# Fitting a small helical binder to a DUF72 protein

How does a binder grip a surface where aromatic rings sit among charges of both signs? That is the problem posed by this site, built mostly from loops, on a bacterial DUF72 domain-containing protein. Covering a ring can pay off, but covering a charge strips away water that the binder must somehow replace.

The target sequence is: MDNLYLGTCSWKYPSWGGLVYSSREPVNYLAEYARQYSTVEVDQWFWSLGKTGAALPRQEIVAEYDQSTPPGFRFSVKCPNALTLTHHHARKGEPLRPNERFLDQDFFMRFLESLAVLVPKIGLFIFQFEYLNKDKMPSRNQFMDRLGAFLSSLPGDMPYAVEIRNPRWMDGPWFKLLQGQGAAPVLLQGYWMDDIAATMDRYQAILDDTVCLRLHGEDREGMEEQTGSDWSSIIRPKDDELLCIAGAVTKLAGAGRKAFINVNNHYEGCAPLTIQKLRRLFNEL

The starting design, a 64-residue minibinder, is: VNFAKILEGFGGSKLFDKYIKQLAKAKNEEEQKKIIKEFLKKIADKADVDREYRSMKRYLEELL

This is the structural model for those sequences.
Amino acid sequence: MDNLYLGTCSWKYPSWGGLVYSSREPVNYLAEYARQYSTVEVDQWFWSLGKTGAALPRQEIVAEYDQSTPPGFRFSVKCPNALTLTHHHARKGEPLRPNERFLDQDFFMRFLESLAVLVPKIGLFIFQFEYLNKDKMPSRNQFMDRLGAFLSSLPGDMPYAVEIRNPRWMDGPWFKLLQGQGAAPVLLQGYWMDDIAATMDRYQAILDDTVCLRLHGEDREGMEEQTGSDWSSIIRPKDDELLCIAGAVTKLAGAGRKAFINVNNHYEGCAPLTIQKLRRLFNEL
Amino acid sequence: VNFAKILEGFGGSKLFDKYIKQLAKAKNEEEQKKIIKEFLKKIADKADVDREYRSMKRYLEELL
Repeated sequence: MDNLYLGTCSWKYPSWGGLVYSSREPVNYLAEYARQYSTVEVDQWFWSLGKTGAALPRQEIVAEYDQSTPPGFRFSVKCPNALTLTHHHARKGEPLRPNERFLDQDFFMRFLESLAVLVPKIGLFIFQFEYLNKDKMPSRNQFMDRLGAFLSSLPGDMPYAVEIRNPRWMDGPWFKLLQGQGAAPVLLQGYWMDDIAATMDRYQAILDDTVCLRLHGEDREGMEEQTGSDWSSIIRPKDDELLCIAGAVTKLAGAGRKAFINVNNHYEGCAPLTIQKLRRLFNEL
Repeated sequence: VNFAKILEGFGGSKLFDKYIKQLAKAKNEEEQKKIIKEFLKKIADKADVDREYRSMKRYLEELL
């Protein structure tokens, strides 16, 4: 399918030697990855709200990513969480302090400028929110109004995507808001979030022309402990779930939608092998 | 609300398994909420240093 981008969450895993990379040294990990995959999720710039302010991408790293990938390659970039955290981290007994950069247009524009060389290869700018309780966001409608205003203030020709962790907010009005803004919904398979195949089927008429799926899984710490960070084999197969996901994506692609599927090693134990399963499923459907 | 499914989706450590089993035996929602309150006490220190635990804790608290 020409509208389908299958990739991993990050790309630099030594245990993928012989699976994604040759064993030869020196190795440009991203260049070898990009020979086999059309997309990757970049997490590097997400953790940005710190003691002295948010750090911007370094120009030599941005240039390296551009130089290491072909023109058709697409990055899914997680935007700095300085944009998506409503408040600074508060220690016990300390009051919540509002984050001045929450959904701040000027800060996003500086982030975008720092990525200028890479922008033609950015397939998604992902705004990922944590679970927002009433102390952090009084209501869904207040959040939706604020998010709508923010997205409307940004350049209209960029590929925005939004991930929320409030499952009870993901309904018709939510998907219509994103569709109206031309922003891709990001659906997470994992944690406390609803099943993404069921969500795609239920809301298919009001999804944006682009969707993003993140296959995370349910036991991050258990998987890390069991594997010792060796991500070279399937530990917890999810074949029935993958069949349902592939079926739902095939329906969306049949309607002309674009889909990004970003697979985390924690999902089954080896993101490259999960992608091989998905490629087979899509060839059969 | 299916508290066991929320815990299963987040983690599978032995601590989580203990509480998942207790939730499966609970007879009503009041008993389930009591079990979740004890779980939240057990993870409080981890939630201070781990963002995903903090997010799960906040979600569960709003369901109580």

Every structure and outcome here is computed, and none comes from a measurement.

## 1. Tyrosines at positions 56 and 62

How would binding shift if the binder took on M to Y at position 56 and E to Y at position 62? It is predicted to weaken.

In the starting design's fourth helix, M56 rests against target W192, while E62 hydrogen-bonds to target Y131 and the backbone of K134. The variant has no reliable pose, and neither substitution can be blamed alone.

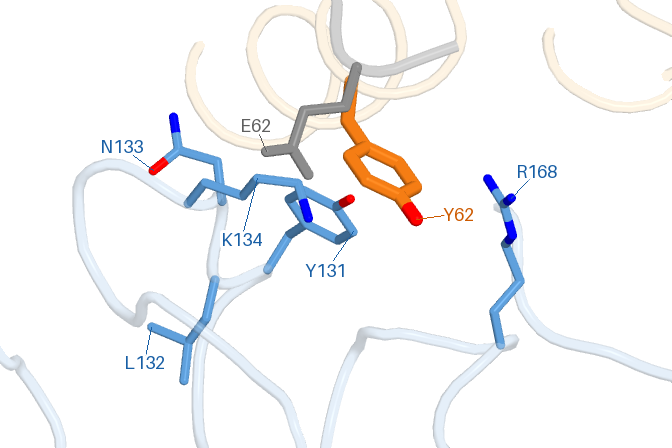
E to Y at position 62, overlaid on the earlier pose, with the old side chain gray, the new one orange and target residues including Y131, N133 and K134 blue. Only one of the repeated predictions is pictured each time, with dashes for its possible hydrogen bonds; some don't hold up in repeat predictions, and the text doesn't count them.

## 2. Phenylalanine at position 9

Is binding tighter, looser or the same with G to F at position 9? Looser, by prediction.

G9, in the binder's first helix, makes a backbone-to-backbone hydrogen bond with target Y191. Such a close approach may leave no room for a ring, although the variant's placement is uncertain.

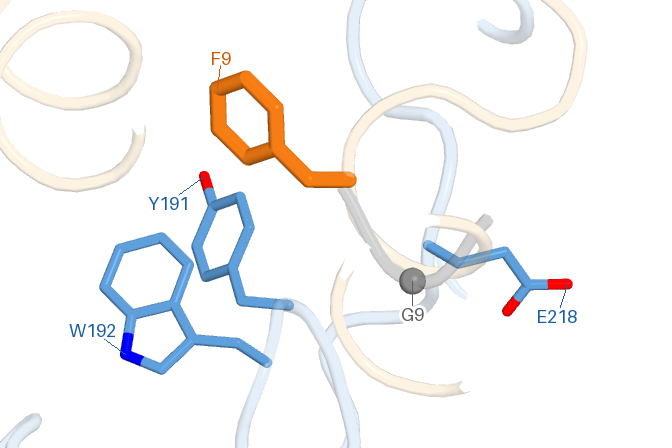
G to F at position 9, overlaid on the earlier pose beside target Y191, W192 and E218.

## 3. Arginine at position 55

With S to R at position 55, does the binder hold on any differently? Yes, it is expected to lose some grip.

The small serine sits against target W192. Arginine yields no dependable pose, and its long, charged side chain may crowd this spot.

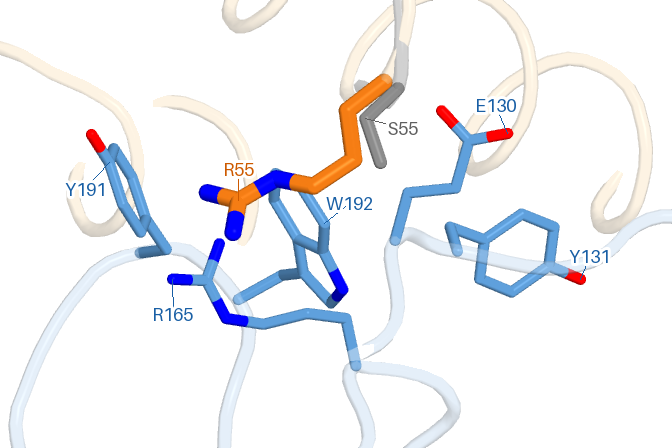
S to R at position 55, overlaid on the earlier pose near target E130, R165 and W192.

## 4. Leucine at position 56

How would binding respond to M to L at position 56? It is predicted not to shift.

Methionine touches target W192, and the similarly hydrophobic leucine could plausibly do that job, though its contacts are unresolved. The binder keeps methionine.

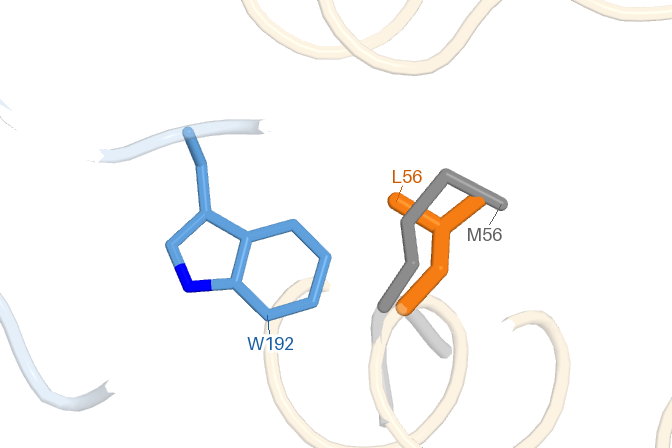
M to L at position 56, beside target W192.

## 5. Tryptophan at position 52

What is the verdict on E to W at position 52? Looser binding is predicted.

Binder E52 forms a salt bridge with target R165 and leans on Y191. Tryptophan cannot pair charges and adds considerable bulk. Either could matter, and there is no trustworthy pose to distinguish them.

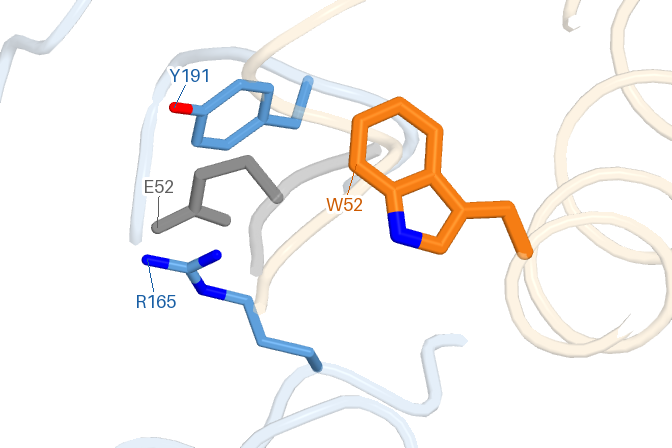
E to W at position 52, overlaid on the earlier pose with target R165 and Y191.

## 6. Alanine at 48, asparagine at 59

Does the hold change with D to A at position 48 and Y to N at position 59? Yes, the computed hold weakens.

Binder D48 only grazes target H89 and K92, whereas binder Y59 nestles against target Y131, P167 and W192. Losing that ring is a plausible cost, but the substitutions come together and the variant's pose is unclear.

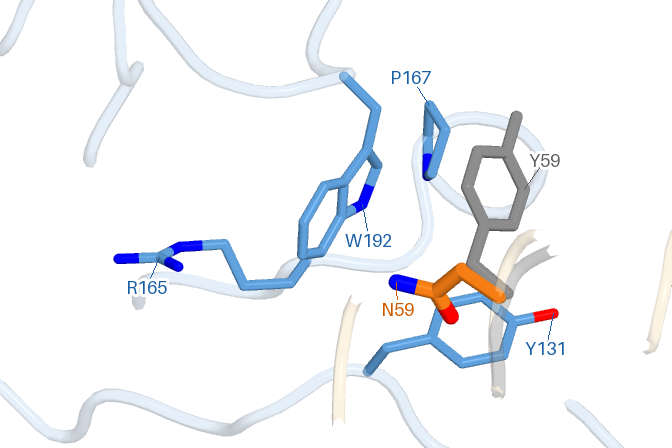
Y to N at position 59, overlaid on the earlier pose among target Y131, P167 and W192.

## 7. Tyrosine at position 63

Would L to Y at position 63 shift binding? Probably not, according to the prediction.

Binder L63 just brushes target R168, so little may depend on it. Where the tyrosine would sit is uncertain, and leucine stays.

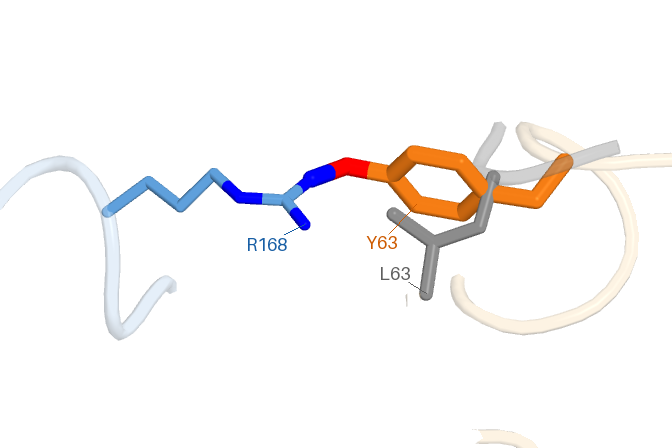
L to Y at position 63, near target R168.

## 8. Threonine at 50, methionine at 63

Do D to T at position 50 and L to M at position 63 leave binding tighter, looser or the same? Looser, as modelled.

D50, in a binder loop, forms a salt bridge with target R220, though it also lies near the like-charged E221. Binder L63 hardly reaches target R168. Giving up the bridge could explain the result, but threonine is not tested alone and the variant cannot be placed reliably.

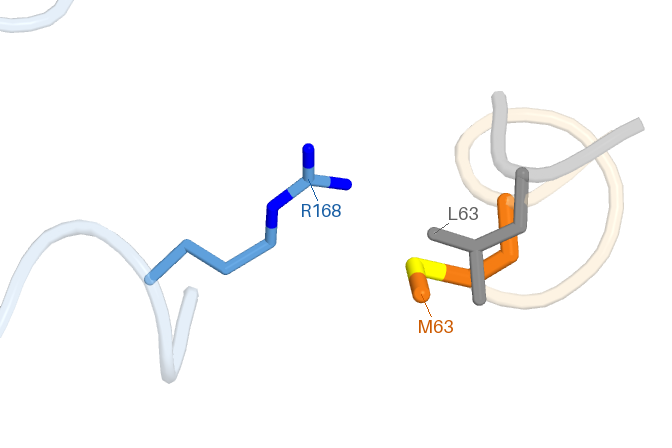
L to M at position 63, overlaid on the earlier pose near target R168.

## 9. Leucine at position 59

If we swap Y to L at position 59, does the binder hold on differently? Yes, it is predicted to lose hold.

Leucine keeps the position hydrophobic, yet may not match tyrosine's broad, flat contact with target Y131, P167 and W192. Without a firm pose, that remains an inference. The starting design is still the best design so far.

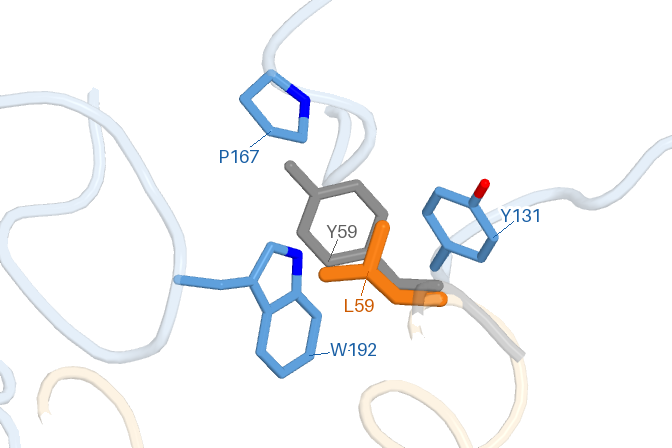
Y to L at position 59, among target Y131, P167 and W192.

## 10. Lysine at position 8

How would binding shift with E to K at position 8? It is predicted to strengthen.

Both residues, on the binder's first helix, only skim target E218. Charges act at a distance, so removing an acid near this acidic loop may relieve repulsion. K8 is carried forward.

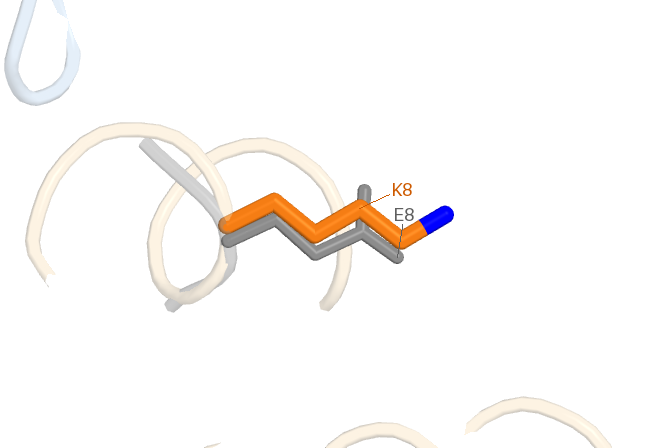
E to K at position 8, with no target residue close enough to draw.

## 11. Aspartate at position 62

Tighter, looser or the same for E to D at position 62? Tighter, the prediction says.

The shorter acid retains the hydrogen bond and packing with target Y131, while letting go of N133 and the K134 backbone. Those contacts do not explain the gain, though a less flexible side chain may cost less to hold still. D62 joins the best design so far.

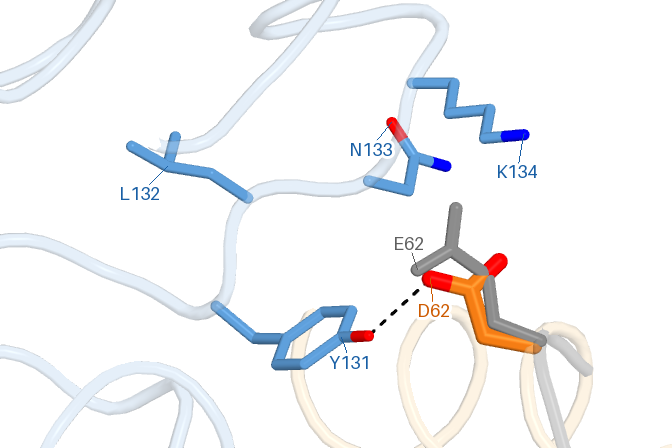
E to D at position 62, alongside target Y131, N133 and K134.

## 12. Aspartate at position 58

Does R to D at position 58 alter the binder's hold? Yes, it is predicted to hold on far better.

Arginine forms a salt bridge with target E130 but sits near the positive K136. Aspartate pairs with K136 instead and still lies against target Y131 and N133. Turning repulsion into attraction probably contributes much of the gain.

Other contacts move too. Binder R51 leaves target W47 and gains L85 and the H87 backbone, and binder D48 meets target R91. Binder E52 loses its bridge to target R165, and binder Y53 its packing against target E221. D58 is kept.

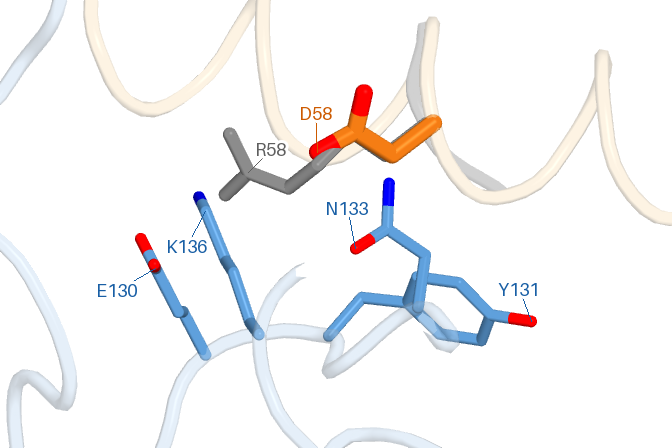
R to D at position 58, with target E130, Y131, N133 and K136.

## 13. Threonine at position 49

What would V to T at position 49 do to binding? No real shift is expected.

Valine, in the binder's third helix, makes only glancing contact with target H89. The similarly sized threonine remains at the fringe, by target H89 and R91, and is not adopted.

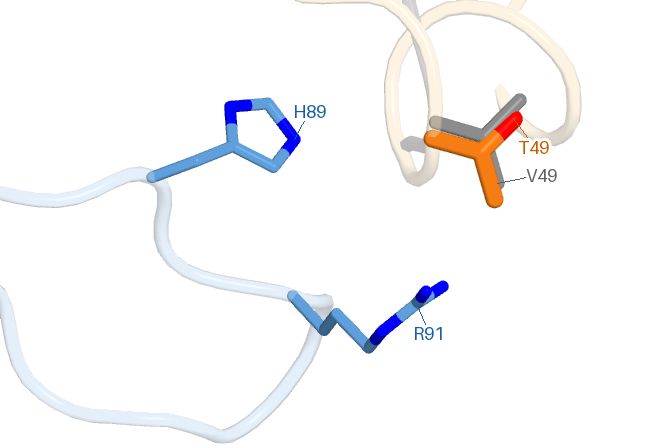
V to T at position 49, near target H89 and R91.

## 14. Arginine at position 8

What is the verdict on K to R at position 8? Predicted binding is about the same.

Lysine lightly touches target E218 and D219. Arginine preserves the charge, and its backbone hydrogen-bonds to that of D219 without evident benefit. Lysine stays.

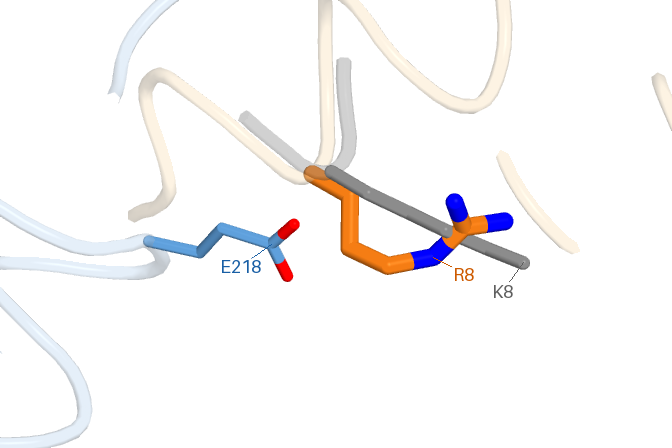
K to R at position 8, beside target E218.

## 15. Tyrosine at 8, aspartate at 10

Does the grip differ with K to Y at position 8 and F to D at position 10? Yes, the modelled grip loosens.

The new tyrosine settles against target Y191, E218 and D219. However, phenylalanine's contact with Y191 disappears, and aspartate finds no steady partner. Binder G9 and E52 also lose their hydrogen bonds to Y191. Disrupting this cluster may outweigh contacts gained elsewhere with target D219 and E221, though neither substitution is isolated. Both are dropped.

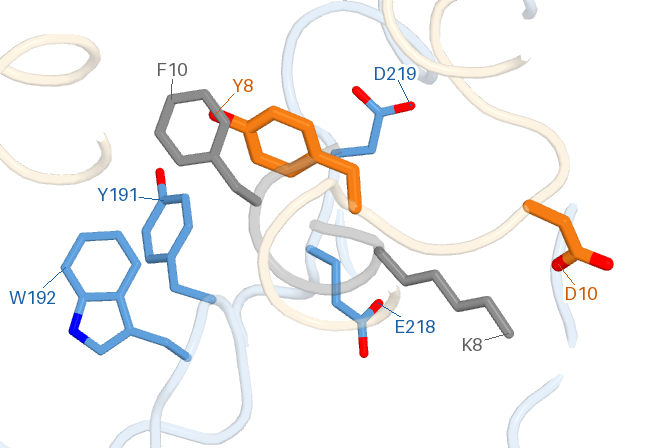
K to Y at position 8 and F to D at position 10, with target Y191, W192, E218 and D219.

## 16. Glutamine at 54, leucine at 56

How would binding shift with R to Q at position 54 and M to L at position 56? It is expected to strengthen.

Like arginine, glutamine touches target H89 and hydrogen-bonds to the A90 backbone, while leucine takes methionine's place against target W192. Farther away, the backbones of binder K8 and S13 gain hydrogen bonds to target D219 and E221, respectively.

The unchanged local contacts offer little explanation. Leucine alone is neutral in design 4, but that background differs, so the credit stays with the pair. Both are carried forward.

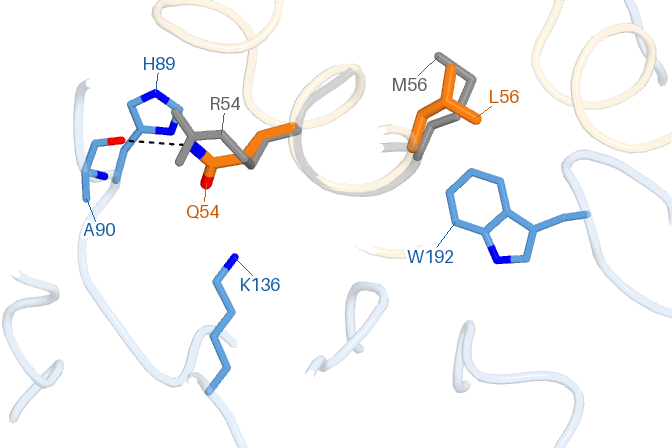
R to Q at position 54 and M to L at position 56, with target H89, A90, K136 and W192.

## 17. Isoleucine at position 8

Is binding tighter, looser or the same after K to I at position 8? About the same, as computed.

Isoleucine keeps the backbone hydrogen bond to target D219 and rests against E218, while binder S13 loses its bond to target E221. This suggests that avoiding an acid at position 8 matters more than supplying a positive charge. Lysine is retained.

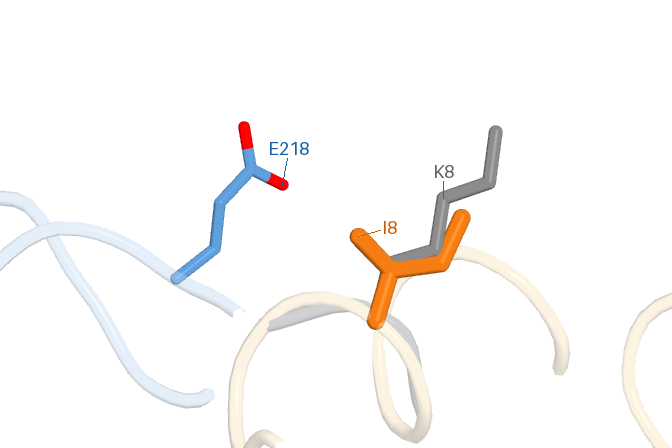
K to I at position 8, next to target E218.

## What this target wants from a binder

The best design overall is design 16: VNFAKILKGFGGSKLFDKYIKQLAKAKNEEEQKKIIKEFLKKIADKADVDREYQSLKDYLEDLL

It carries E to K at position 8, R to Q at position 54, M to L at position 56, R to D at position 58 and E to D at position 62. Its predicted binding is far better than the starting design's, and its interface is modelled with confidence.

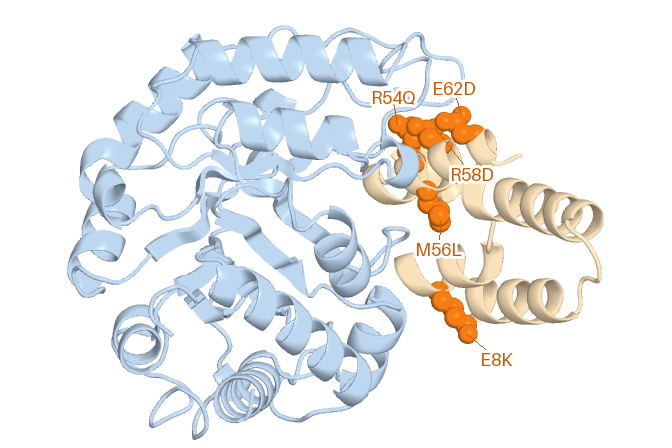
The whole final complex, with the target pale blue, the binder pale orange and side chains that differ from the start as orange spheres.

The binder's fourth helix carries much of the interface. There, the predictions favor short acids at position 58, facing target K136, and at position 62, bonding to target Y131. They favor tyrosine at 59 against target Y131, P167 and W192, and leucine or methionine at 56 against W192, with leucine doing well alongside glutamine at 54. A small serine suits 55 and glutamate suits 52, where they hydrogen-bond to target E130 and Y191, respectively. Binder D48 and R51 add salt bridges to target R91 and E130, though neither is tested alone.

The first helix and the following loop hold target Y191, D219 and E221 largely through backbone hydrogen bonds, with binder I6 and F10 covering target W192 and Y191. Here the predictions favor glycine at 9, a non-acidic residue at 8 and, less certainly, a ring at 10.

They disfavor bulky replacements at 9, 52 and 55, removing the ring at 59, and charges at 8 or 58 that match those of nearby target E218 or K136.